Client: What chemical problem does this site on a bacterial GIY-YIG nuclease family protein pose for an antibody?

Consultant: Its strands, helices and loops mix aromatic and aliphatic side chains with charged ones. A binder has to cover the greasy patches while leaving polar groups with partners or access to water. The structures discussed here are models, and every binding outcome is a prediction drawn from them, with nothing measured.

Client: The target sequence is: MPRKYSFYVYILANSTYTVFYTGVTNDLDKRIWQHKRKESKFTSKYNCDILLYYEHFTYIQNAIAREKQLKKWKREWKIQLIKTMNPEMIDLAKDWYKDAL

The starting antibody Fv is: VH: QVQLVESGGGVVRPGRSLRLSCAASGFSIKDYSMNWVRQAPGKGLEWVAYIRDLSGVTYYRDSVKGRFTISRDDSKNTLYLQMNSLRTEDTAVYYCARTISYAEIPYGLKAGMDVWGLGTTVTVSS VL: DIVMTQSPLSLSVTPGEPASISCRSSQSLEIAGLLNFLDWYLQKPGHSPQLLIYLGSNRFSGVPDRFSGSGSGTEYTLKISRVEAEDVGVYYCMQSYQPRRTFGQGTKLEIK

Backbone model:
């Protein structure tokens, strides 16, 4: 059986949805926790910890290329894409860490 | 190897409830968005509901919202559809289907339903 | 909800000849000039549906290359370059632009 690898490209927002952050990770749960704990320079500076969107990849080079593409996208295109998964623009991770708090 | 098997269909009167089950094998349902799609006799396909991978956020077609509940039990690798307040227009074959998780396309996005069950028949009549 | 309209609703084709099925959406399914949130399915007689094309033009694994999808915005086309007997069934387009998916009415393909 071939070994499967998991990579995620994701989009975060701040509470007013005025700042978006696009990232890539091999462990989405761990990475979102780091953002919520303010352990990243950009997202801690702008309070970006709301998970709006994610995509799953098995090849890291495709995930990196997608991250770069999304970073260049117009804001309105990112919002349209987010709404294909999350039309209410809610924090998709809001219940992930309740016991850890 | 990958398989979905629905069960729990039957004949019921309007206003009654049924719970459909969809047992998955060859993959973990927690890693996929899962769907219910129905087809009334002699009619086309109609999407009913889905539940998102990871987040577990749910969406429903308007005509079933408030009456149907999609859920999953990851430990049993099983998807459910609780159908309350059934109406004659809910009569259909109900399929479960998974959404493709790993696209083979560059910069892949998941969209299509790549694995379907054989369906289970629900008949709502007086 | 996004309305999906297929044409024709029925098609009779001589084996070896091409077939073309159109699908129109009530609003654009396209993002960034790149992504088209439309899938195509085939339901053979007595069977569950099967995926043919996802995201407008991507052939699903194992689907013969005689099947192709094209289009953008509100207009999409499924083409079969040379119809075979095994292609008989009902073809559906479906939009995935919104979480609440909607199918077209279906197009029945028969062999002449």
């Amino acid at each position: 059986m071939p070994r499967k690898y998991s990579f995620y490209v994701y989009i975060l927002a701040n509470s007013t949805y005025t700042v978006f952050y696009t990232g890539v990770t091999n462990d989405l749960d761990k990475r979102i926790w780091q953002h919520k704990r303010k352990e990243s320079k950009f997202t801690s500076k702008y309070n970006c910890d709301i998970l709006l969107y994610y995509e799953h990849f098995t090849y890291i080079q495709n995930a990196i290329a997608r991250e770069k593409q999304l970073k260049k996208w117009k804001r309105e295109w990112k919002i349209q894409l987010i709404k294909t998964m999350n039309p209410e623009m809610i924090d998709l991770a809001k219940d992930w860490y309740k016991d850890a708090l | 190897q990958v398989q979905l098997v629905e069960s729990g269909g039957g004949v019921v009167r309007p206003g009654r409830s049924l719970r459909l089950s969809c047992a998955a094998s060859g993959f973990s349902i927690k890693d996929y968005s899962m769907n219910w799609v129905r087809q009334a006799p002699g009619k086309g396909l109609e999407w009913v509901a889905y539940i998102r991978d990871l987040s577990g956020v749910t969406y429903y077609r308007d005509s079933v919202k408030g009456r149907f509940t999609i859920s999953r039990d990851d430990s049993k690798n099983t998807l459910y559809l609780q159908m309350n307040s059934l109406r004659t227009e809910d009569t259909a074959v109900y399929y479960c289907a998974r959404t493709i998780s790993y696209a083979e396309i560059p910069y892949g996005l998941k969209a299509g339903m790549d694995v379907w069950g054989l369906g289970t028949t629900v008949t709502v009549s007086s | 909800d996004i309305v999906m309209t297929q044409s024709p609703l029925s098609l009779s084709v001589t084996p070896g000849e091409p077939a073309s099925i159109s699908c129109r959406s009530s609003q654009s399914l396209e993002i960034a000039g790149l992504l088209n949130f439309l899938d195509w399915y085939l339901q053979k007689p007595g069977h569950s549906p099967q995926l043919l094309i996802y995201l407008g033009s991507n052939r699903f694994s194992g689907v013969p290359d005689r099947f192709s999808g094209s289009g953008s915005g509100t207009e999409y086309t499924l083409k079969i370059s040379r119809v075979e007997a095994e292609d008989v069934g009902v073809y559906y387009c479906m939009q995935s632009y919104q979480p609440r998916r909607t199918f077209g009415q279906g197009t029945k393909l028969e062999i002449k």

Consultant: I mark binder residues HC for the heavy chain and LC for the light. Numbering runs sequentially along each chain, without an antibody numbering scheme. Each candidate is built on the best design so far and compared with it.

Client: How does HC Y102->G + HC E104->D change binding? In CDR-H3, the tyrosine hydrogen-bonds to target H56 and rests against H56, F57 and T58, while the glutamate has no stable partner.

Consultant: It boosts predicted binding, and both substitutions carry forward. The glycine only grazes target H56 and T58, the aspartate has no lasting contact, and HC S101 gains a hydrogen bond to target H56. The loop may settle more easily without the ring, but neither substitution can be credited alone.

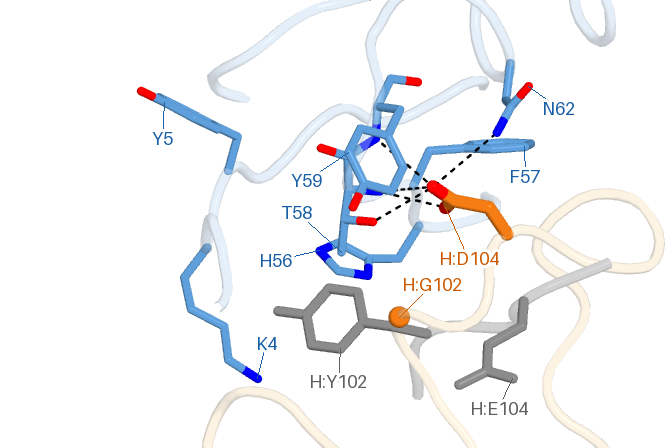
HC Y102->G + HC E104->D near target H56, F57 and T58, with old side chains in gray, new ones in orange and target residues in blue. Only one of the repeated predictions is pictured each time, with dashes for its possible hydrogen bonds; the text counts only contacts that most of the models share.

Client: Is HC D104->N + HC Y107->R an improvement on the best design so far? The aspartate has no regular partner, and the tyrosine, also in CDR-H3, lies against target R66.

Consultant: No, it is predicted to be a large step backward. The binder cannot be placed reliably, so its new contacts are unknown. Removing a negative charge and adding a positive one near target R66 could cause repulsion, though the two effects are not separated.

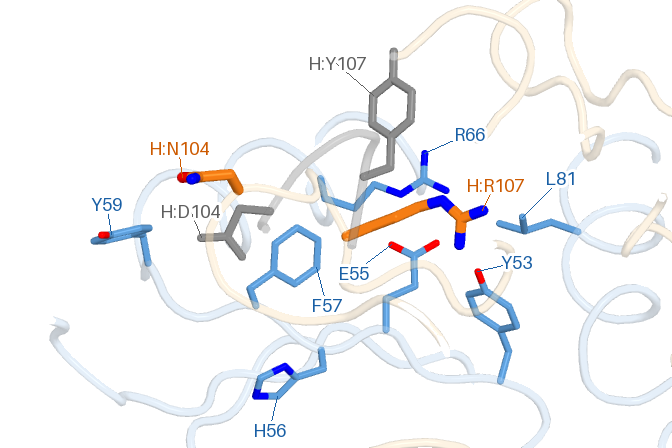
HC D104->N + HC Y107->R, laid onto the earlier design's pose, with target E55, F57, Y59 and R66.

Client: Would I regret ordering HC L109->V? This CDR-H3 leucine sits against target E55.

Consultant: No, it improves predicted binding, and it carries forward. The valine lightly brushes target Y53, E55 and R66. A shorter hydrophobic side chain may fit here with less crowding, although such faint contacts do not establish the reason.

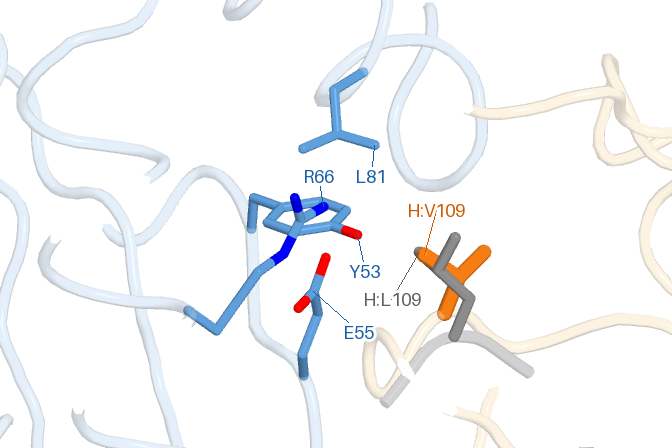
HC L109->V among target Y53, E55, R66 and L81.

Client: What does LC F37->L do to binding? The CDR-L1 phenylalanine leans on target T84.

Consultant: It erodes predicted binding, so phenylalanine stays. Leucine hardly reaches target T84. HC D53 gains a backbone hydrogen bond to target Y54 and LC L35 meets target W73, but HC S55 loses its packing with target L92, as does HC Y107 with target R66. The cost may lie in that wider shift as much as in the missing ring.

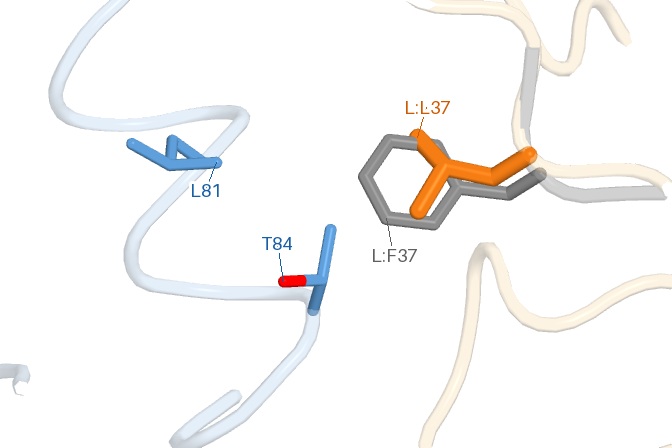
LC F37->L beside target L81 and T84.

Client: Does HC S101->E + HC G108->F beat the best design so far? In CDR-H3, the serine now hydrogen-bonds to target R3, and the glycine skims target E55, H56 and F57.

Consultant: No, it falls far behind in the predictions. The glutamate holds no contact, and the phenylalanine only grazes target E55, F57 and R66. New hydrogen bonds from HC R52 and HC D53 to target Y54, and packing of LC L35 against target W73, do not compensate. The ring may be too bulky for the glycine's place, but losing the serine's bond could also matter.

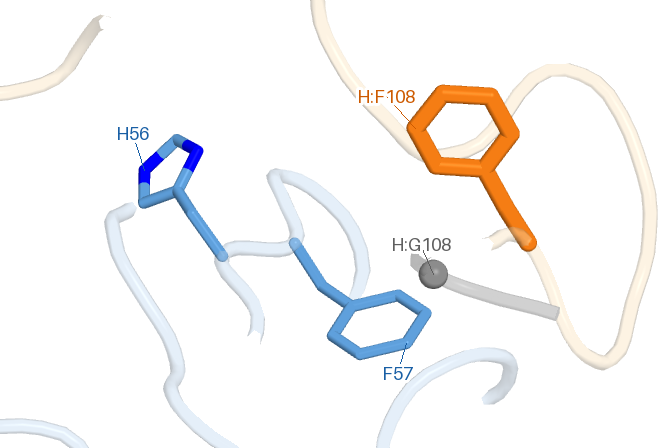
HC G108->F near target H56 and F57, with the old binder laid onto the new pose.

Client: Is HC V57->A + HC G108->E an order I would regret? The CDR-H2 valine lightly touches target I90 and L92, and the glycine is the same one beside target E55, H56 and F57.

Consultant: Probably; predicted binding gets much worse. The alanine has no stable contact, and the glutamate just reaches target E55 and F57. HC D53 trades its hydrogen bond to target Y54 for one through its backbone, while HC L54 and HC S55 lose their packing with target W96 and L92. Both candidates that replace HC G108 fare badly, suggesting little room for a side chain, though neither isolates it.

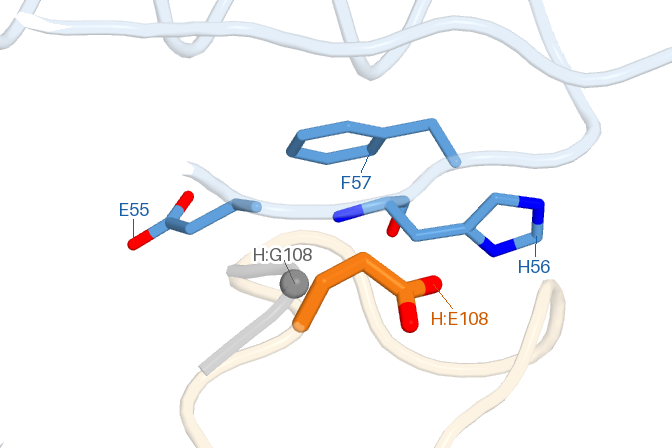
HC G108->E beside target E55, H56 and F57.

Client: Briefly, how does HC D53->L affect binding? This CDR-H2 aspartate lies against target Y54 and hydrogen-bonds to it.

Consultant: It leaves predicted binding about as it is, and aspartate stays. Leucine bonds to target Y54 through its backbone and rests against target H56. HC D104 gains contact with target T58, while HC S55 loses its packing with target L92. A backbone bond and fresh packing may make up for the carboxylate.

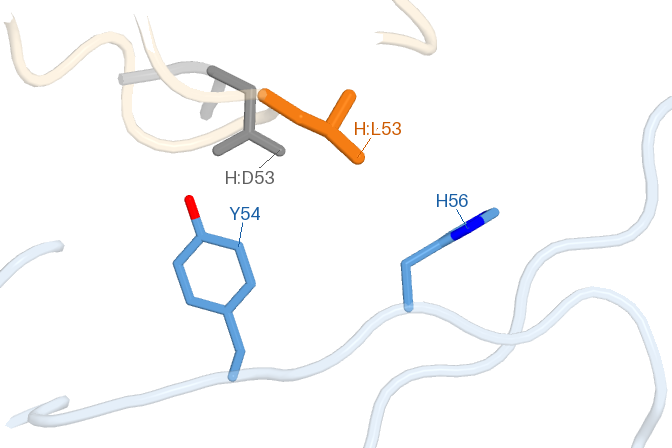
HC D53->L with target Y54 and H56.

Client: Is HC L54->W an improvement? The CDR-H2 leucine nestles among target Y8, Y54 and W96, with a backbone hydrogen bond to W96.

Consultant: No, the prediction is a major step backward. Tryptophan touches and hydrogen-bonds to target Y8 but gives up Y54 and W96, and HC Y107 loses its packing with target R66. This aromatic cluster seems to suit a compact aliphatic group better than a broad, rigid ring.

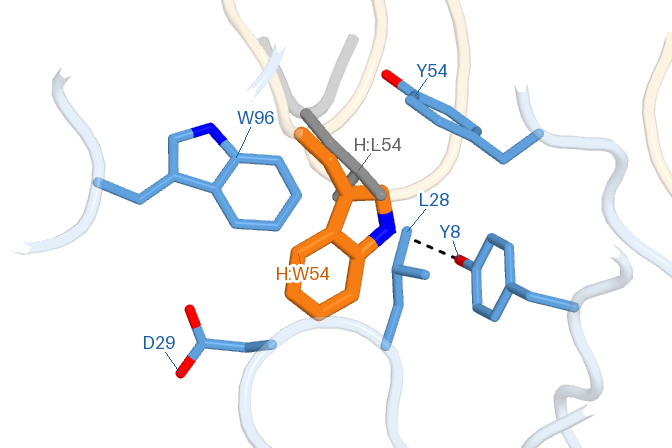
HC L54->W near target Y8, Y54 and W96.

Client: Would I regret HC S101->N, replacing the serine that hydrogen-bonds to target R3?

Consultant: Not really; predicted binding is about unchanged, and serine stays. Asparagine hydrogen-bonds to target H56 instead. A small, neutral polar side chain can apparently find either partner.

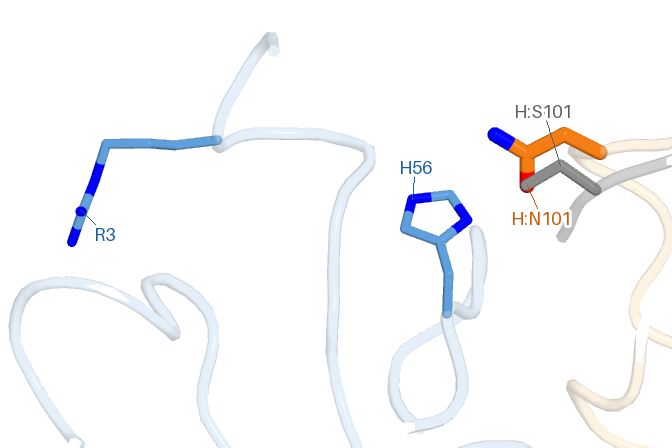
HC S101->N with target R3 and H56.

Client: How does HC P106->I alter binding? The CDR-H3 proline makes only glancing contact with target F57.

Consultant: Computed binding stays roughly level, so proline remains. Isoleucine brushes target N62, the HC I105 backbone bonds to that same residue, and the HC D53 backbone bonds to target Y54. HC K110 meets target M85, while HC S55 loses its packing with target L92. Neither side chain engages the target much, which may explain the tolerance.

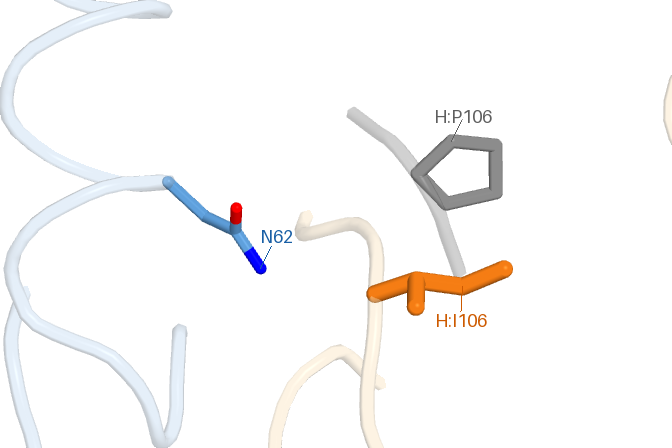
HC P106->I beside target N62.

Client: Does LC A32->Y + LC Y97->E improve on the best design so far? The CDR-L1 alanine tucks against target W73 and W77, and the CDR-L3 tyrosine grazes target Q80, K83 and T84.

Consultant: No, it is predicted to be far worse, and there is no dependable arrangement from which to read contacts. Tyrosine may be too large for the space by the tryptophans, but the new glutamate could share the blame.

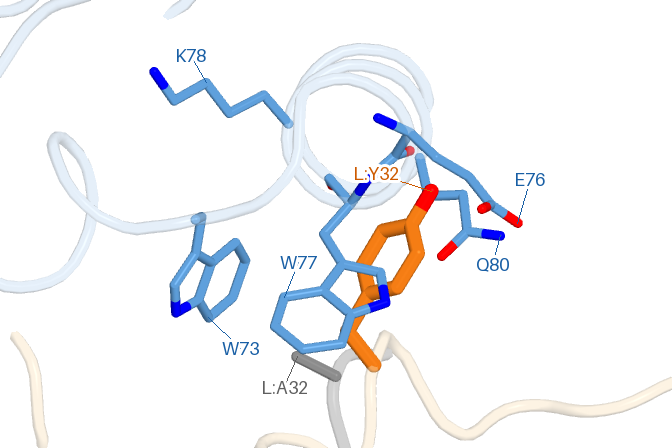
LC A32->Y, laid onto the earlier design's pose, near target W73, W77 and Q80.

Client: Would I regret ordering HC R52->Q? This CDR-H2 arginine lies along target M85 and hydrogen-bonds to its backbone.

Consultant: No, predicted binding improves, and glutamine carries forward. It keeps the bond to the target M85 backbone, while HC K110 takes up packing against that methionine. HC G108 also gains a backbone-to-backbone hydrogen bond with target H56. A shorter, neutral donor may preserve the useful bond while letting CDR-H3 settle closer.

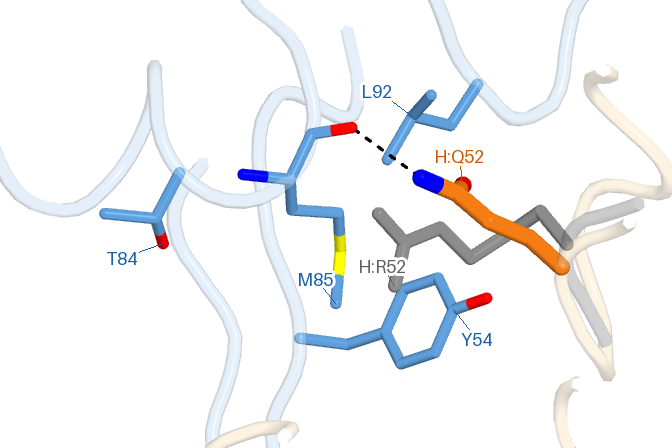
HC R52->Q near target Y54, T84, M85 and L92.

Client: What does HC V109->A do to binding? The valine now rests against target E55.

Consultant: It weakens predicted binding, so valine stays. Alanine scarcely reaches target Y53 and E55, and the hydrogen bonds from HC D104 to target N62 and from HC G108 to target H56 disappear. With leucine also behind valine, the position seems to prefer an intermediate size that supports the loop without crowding it.

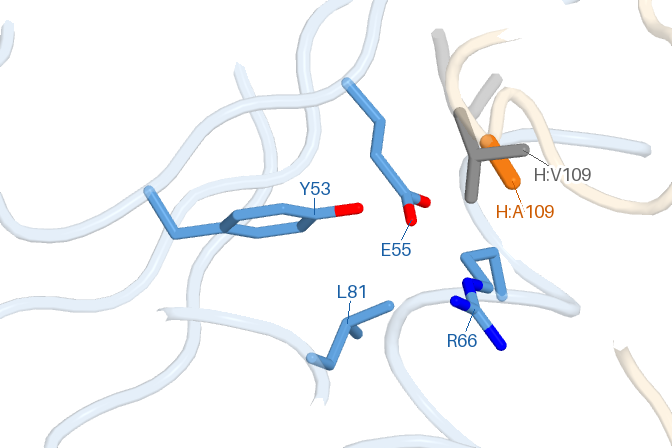
HC V109->A among target Y53, E55, R66 and L81.

Client: Is HC Y107->P a step forward? The tyrosine currently lies against target R66 and Q69.

Consultant: No, a long step backward in the predictions, with no trustworthy placement of the binder. Proline removes the aromatic surface and constrains the backbone, and either could hurt. The candidate with arginine here also fares badly, which is consistent with the ring mattering against this helix.

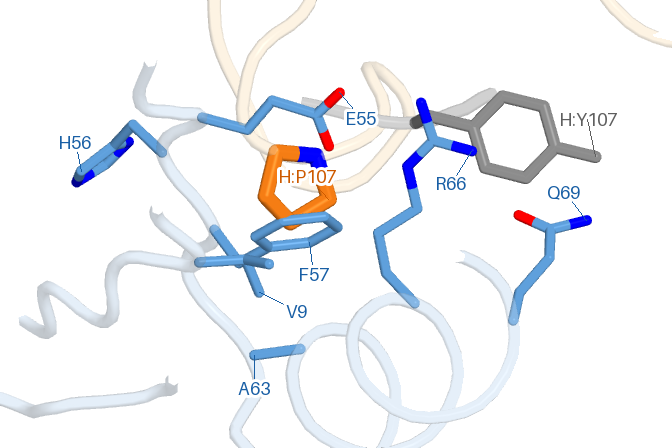
HC Y107->P, laid onto the earlier design's pose, near target F57, R66 and Q69.

Client: Is HC F27->W something I would regret? This CDR-H1 phenylalanine only just reaches target M1.

Consultant: Not really; expected binding is much the same, and phenylalanine stays. Tryptophan has no persistent contact, although the HC G102 backbone gains a hydrogen bond to target T58. The position is probably too peripheral for a larger ring to matter.

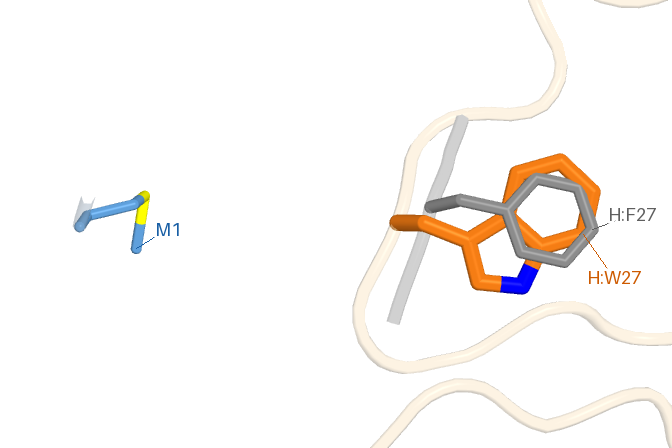
HC F27->W with target M1.

Client: How does LC P99->V change binding? The CDR-L3 proline sits against target T84, M85 and P87.

Consultant: It leaves modelled binding about where it is, so proline stays. Valine retains contact with target M85 and P87. HC Y59 loses its hydrogen bond to the target M85 backbone, while the HC G102 backbone gains one to target H56. Another small nonpolar side chain seems to cover this patch adequately.

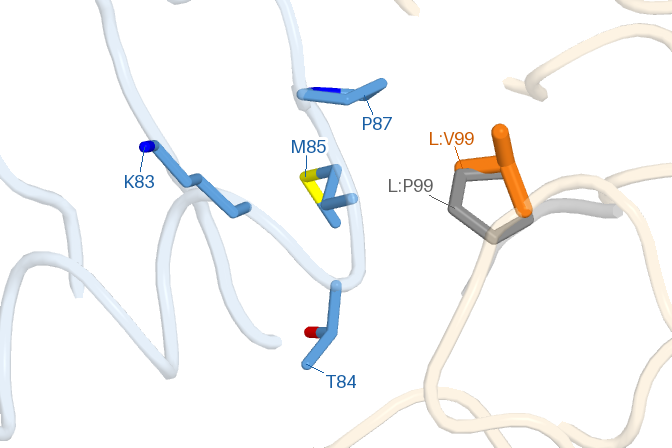
LC P99->V beside target T84, M85 and P87.

Client: Is HC D31->E + LC F37->V an improvement? The CDR-H1 aspartate rests against target R3 and bonds to it through its own backbone, and the phenylalanine leans on target T84.

Consultant: No, it is predicted to be roughly equal, and neither substitution is kept. Neither new residue holds a contact. HC D104 loses its packing with target F57 and its bonds to the target T58 and Y59 backbone. Meanwhile, the backbones of HC G102, D104 and G108 gain bonds to target H56, N62 and E55, respectively. These may offset the losses, but the contacts do not clearly explain why valine is tolerated in this pair when leucine alone is not.

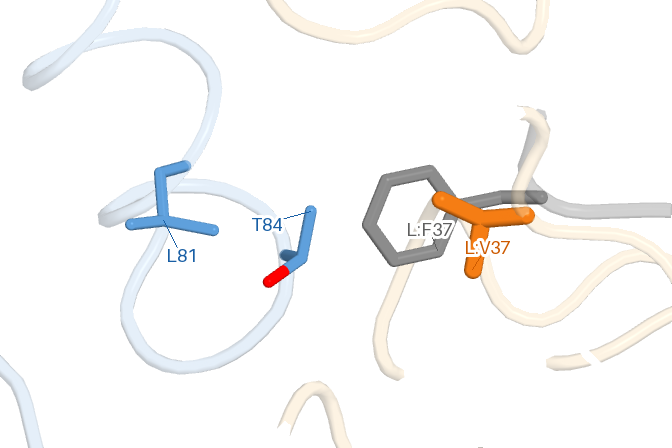
LC F37->V near target L81 and T84.

Client: Which design comes out best overall?

Consultant: The one carrying HC R52->Q + HC Y102->G + HC E104->D + HC L109->V. It is predicted to bind far better than the start, and its interface is modelled with confidence. Its sequence is: VH: QVQLVESGGGVVRPGRSLRLSCAASGFSIKDYSMNWVRQAPGKGLEWVAYIQDLSGVTYYRDSVKGRFTISRDDSKNTLYLQMNSLRTEDTAVYYCARTISGADIPYGVKAGMDVWGLGTTVTVSS VL: DIVMTQSPLSLSVTPGEPASISCRSSQSLEIAGLLNFLDWYLQKPGHSPQLLIYLGSNRFSGVPDRFSGSGSGTEYTLKISRVEAEDVGVYYCMQSYQPRRTFGQGTKLEIK

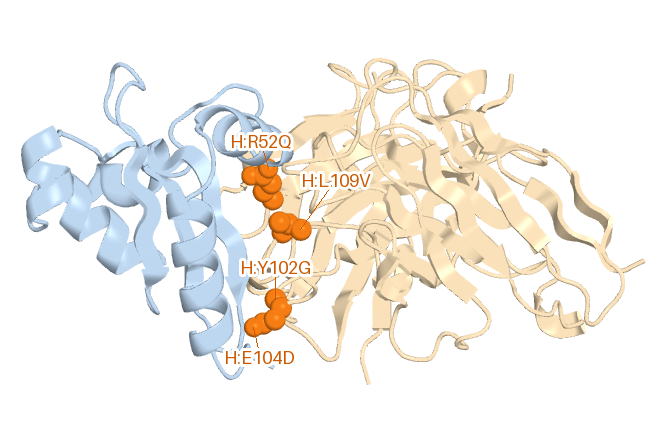
The whole final complex, with the target in pale blue, the binder in pale orange and the side chains that differ from the start as orange spheres.

Client: So what does this target want from a binder?

Consultant: The predictions favor closely sized packing groups: leucine at HC 54 among target Y8, Y54 and W96, tyrosine at HC 107 against target R66 and Q69, and valine at HC 109 beside target E55. LC I31 and LC A32 cover the patch around target W73, while LC F37 and LC P99 meet target T84, with valine tolerated in place of that proline.

For polar contacts, they favor glutamine over arginine at HC 52, bonding alongside HC Y59 to the target M85 backbone. Glycine at HC 102 and aspartate at HC 104 are favored as a pair, and in the final model the aspartate bonds to target T58, Y59 and N62. Glycine looks safest at HC 108, where the backbone pairs with target H56.

The predictions argue against tryptophan at HC 54, proline at HC 107, alanine at HC 109 and leucine at LC 37. Less certainly, because the evidence comes from paired substitutions, they discourage positive charge near target R66, bulky or acidic side chains at HC 108, and a large ring at LC 32.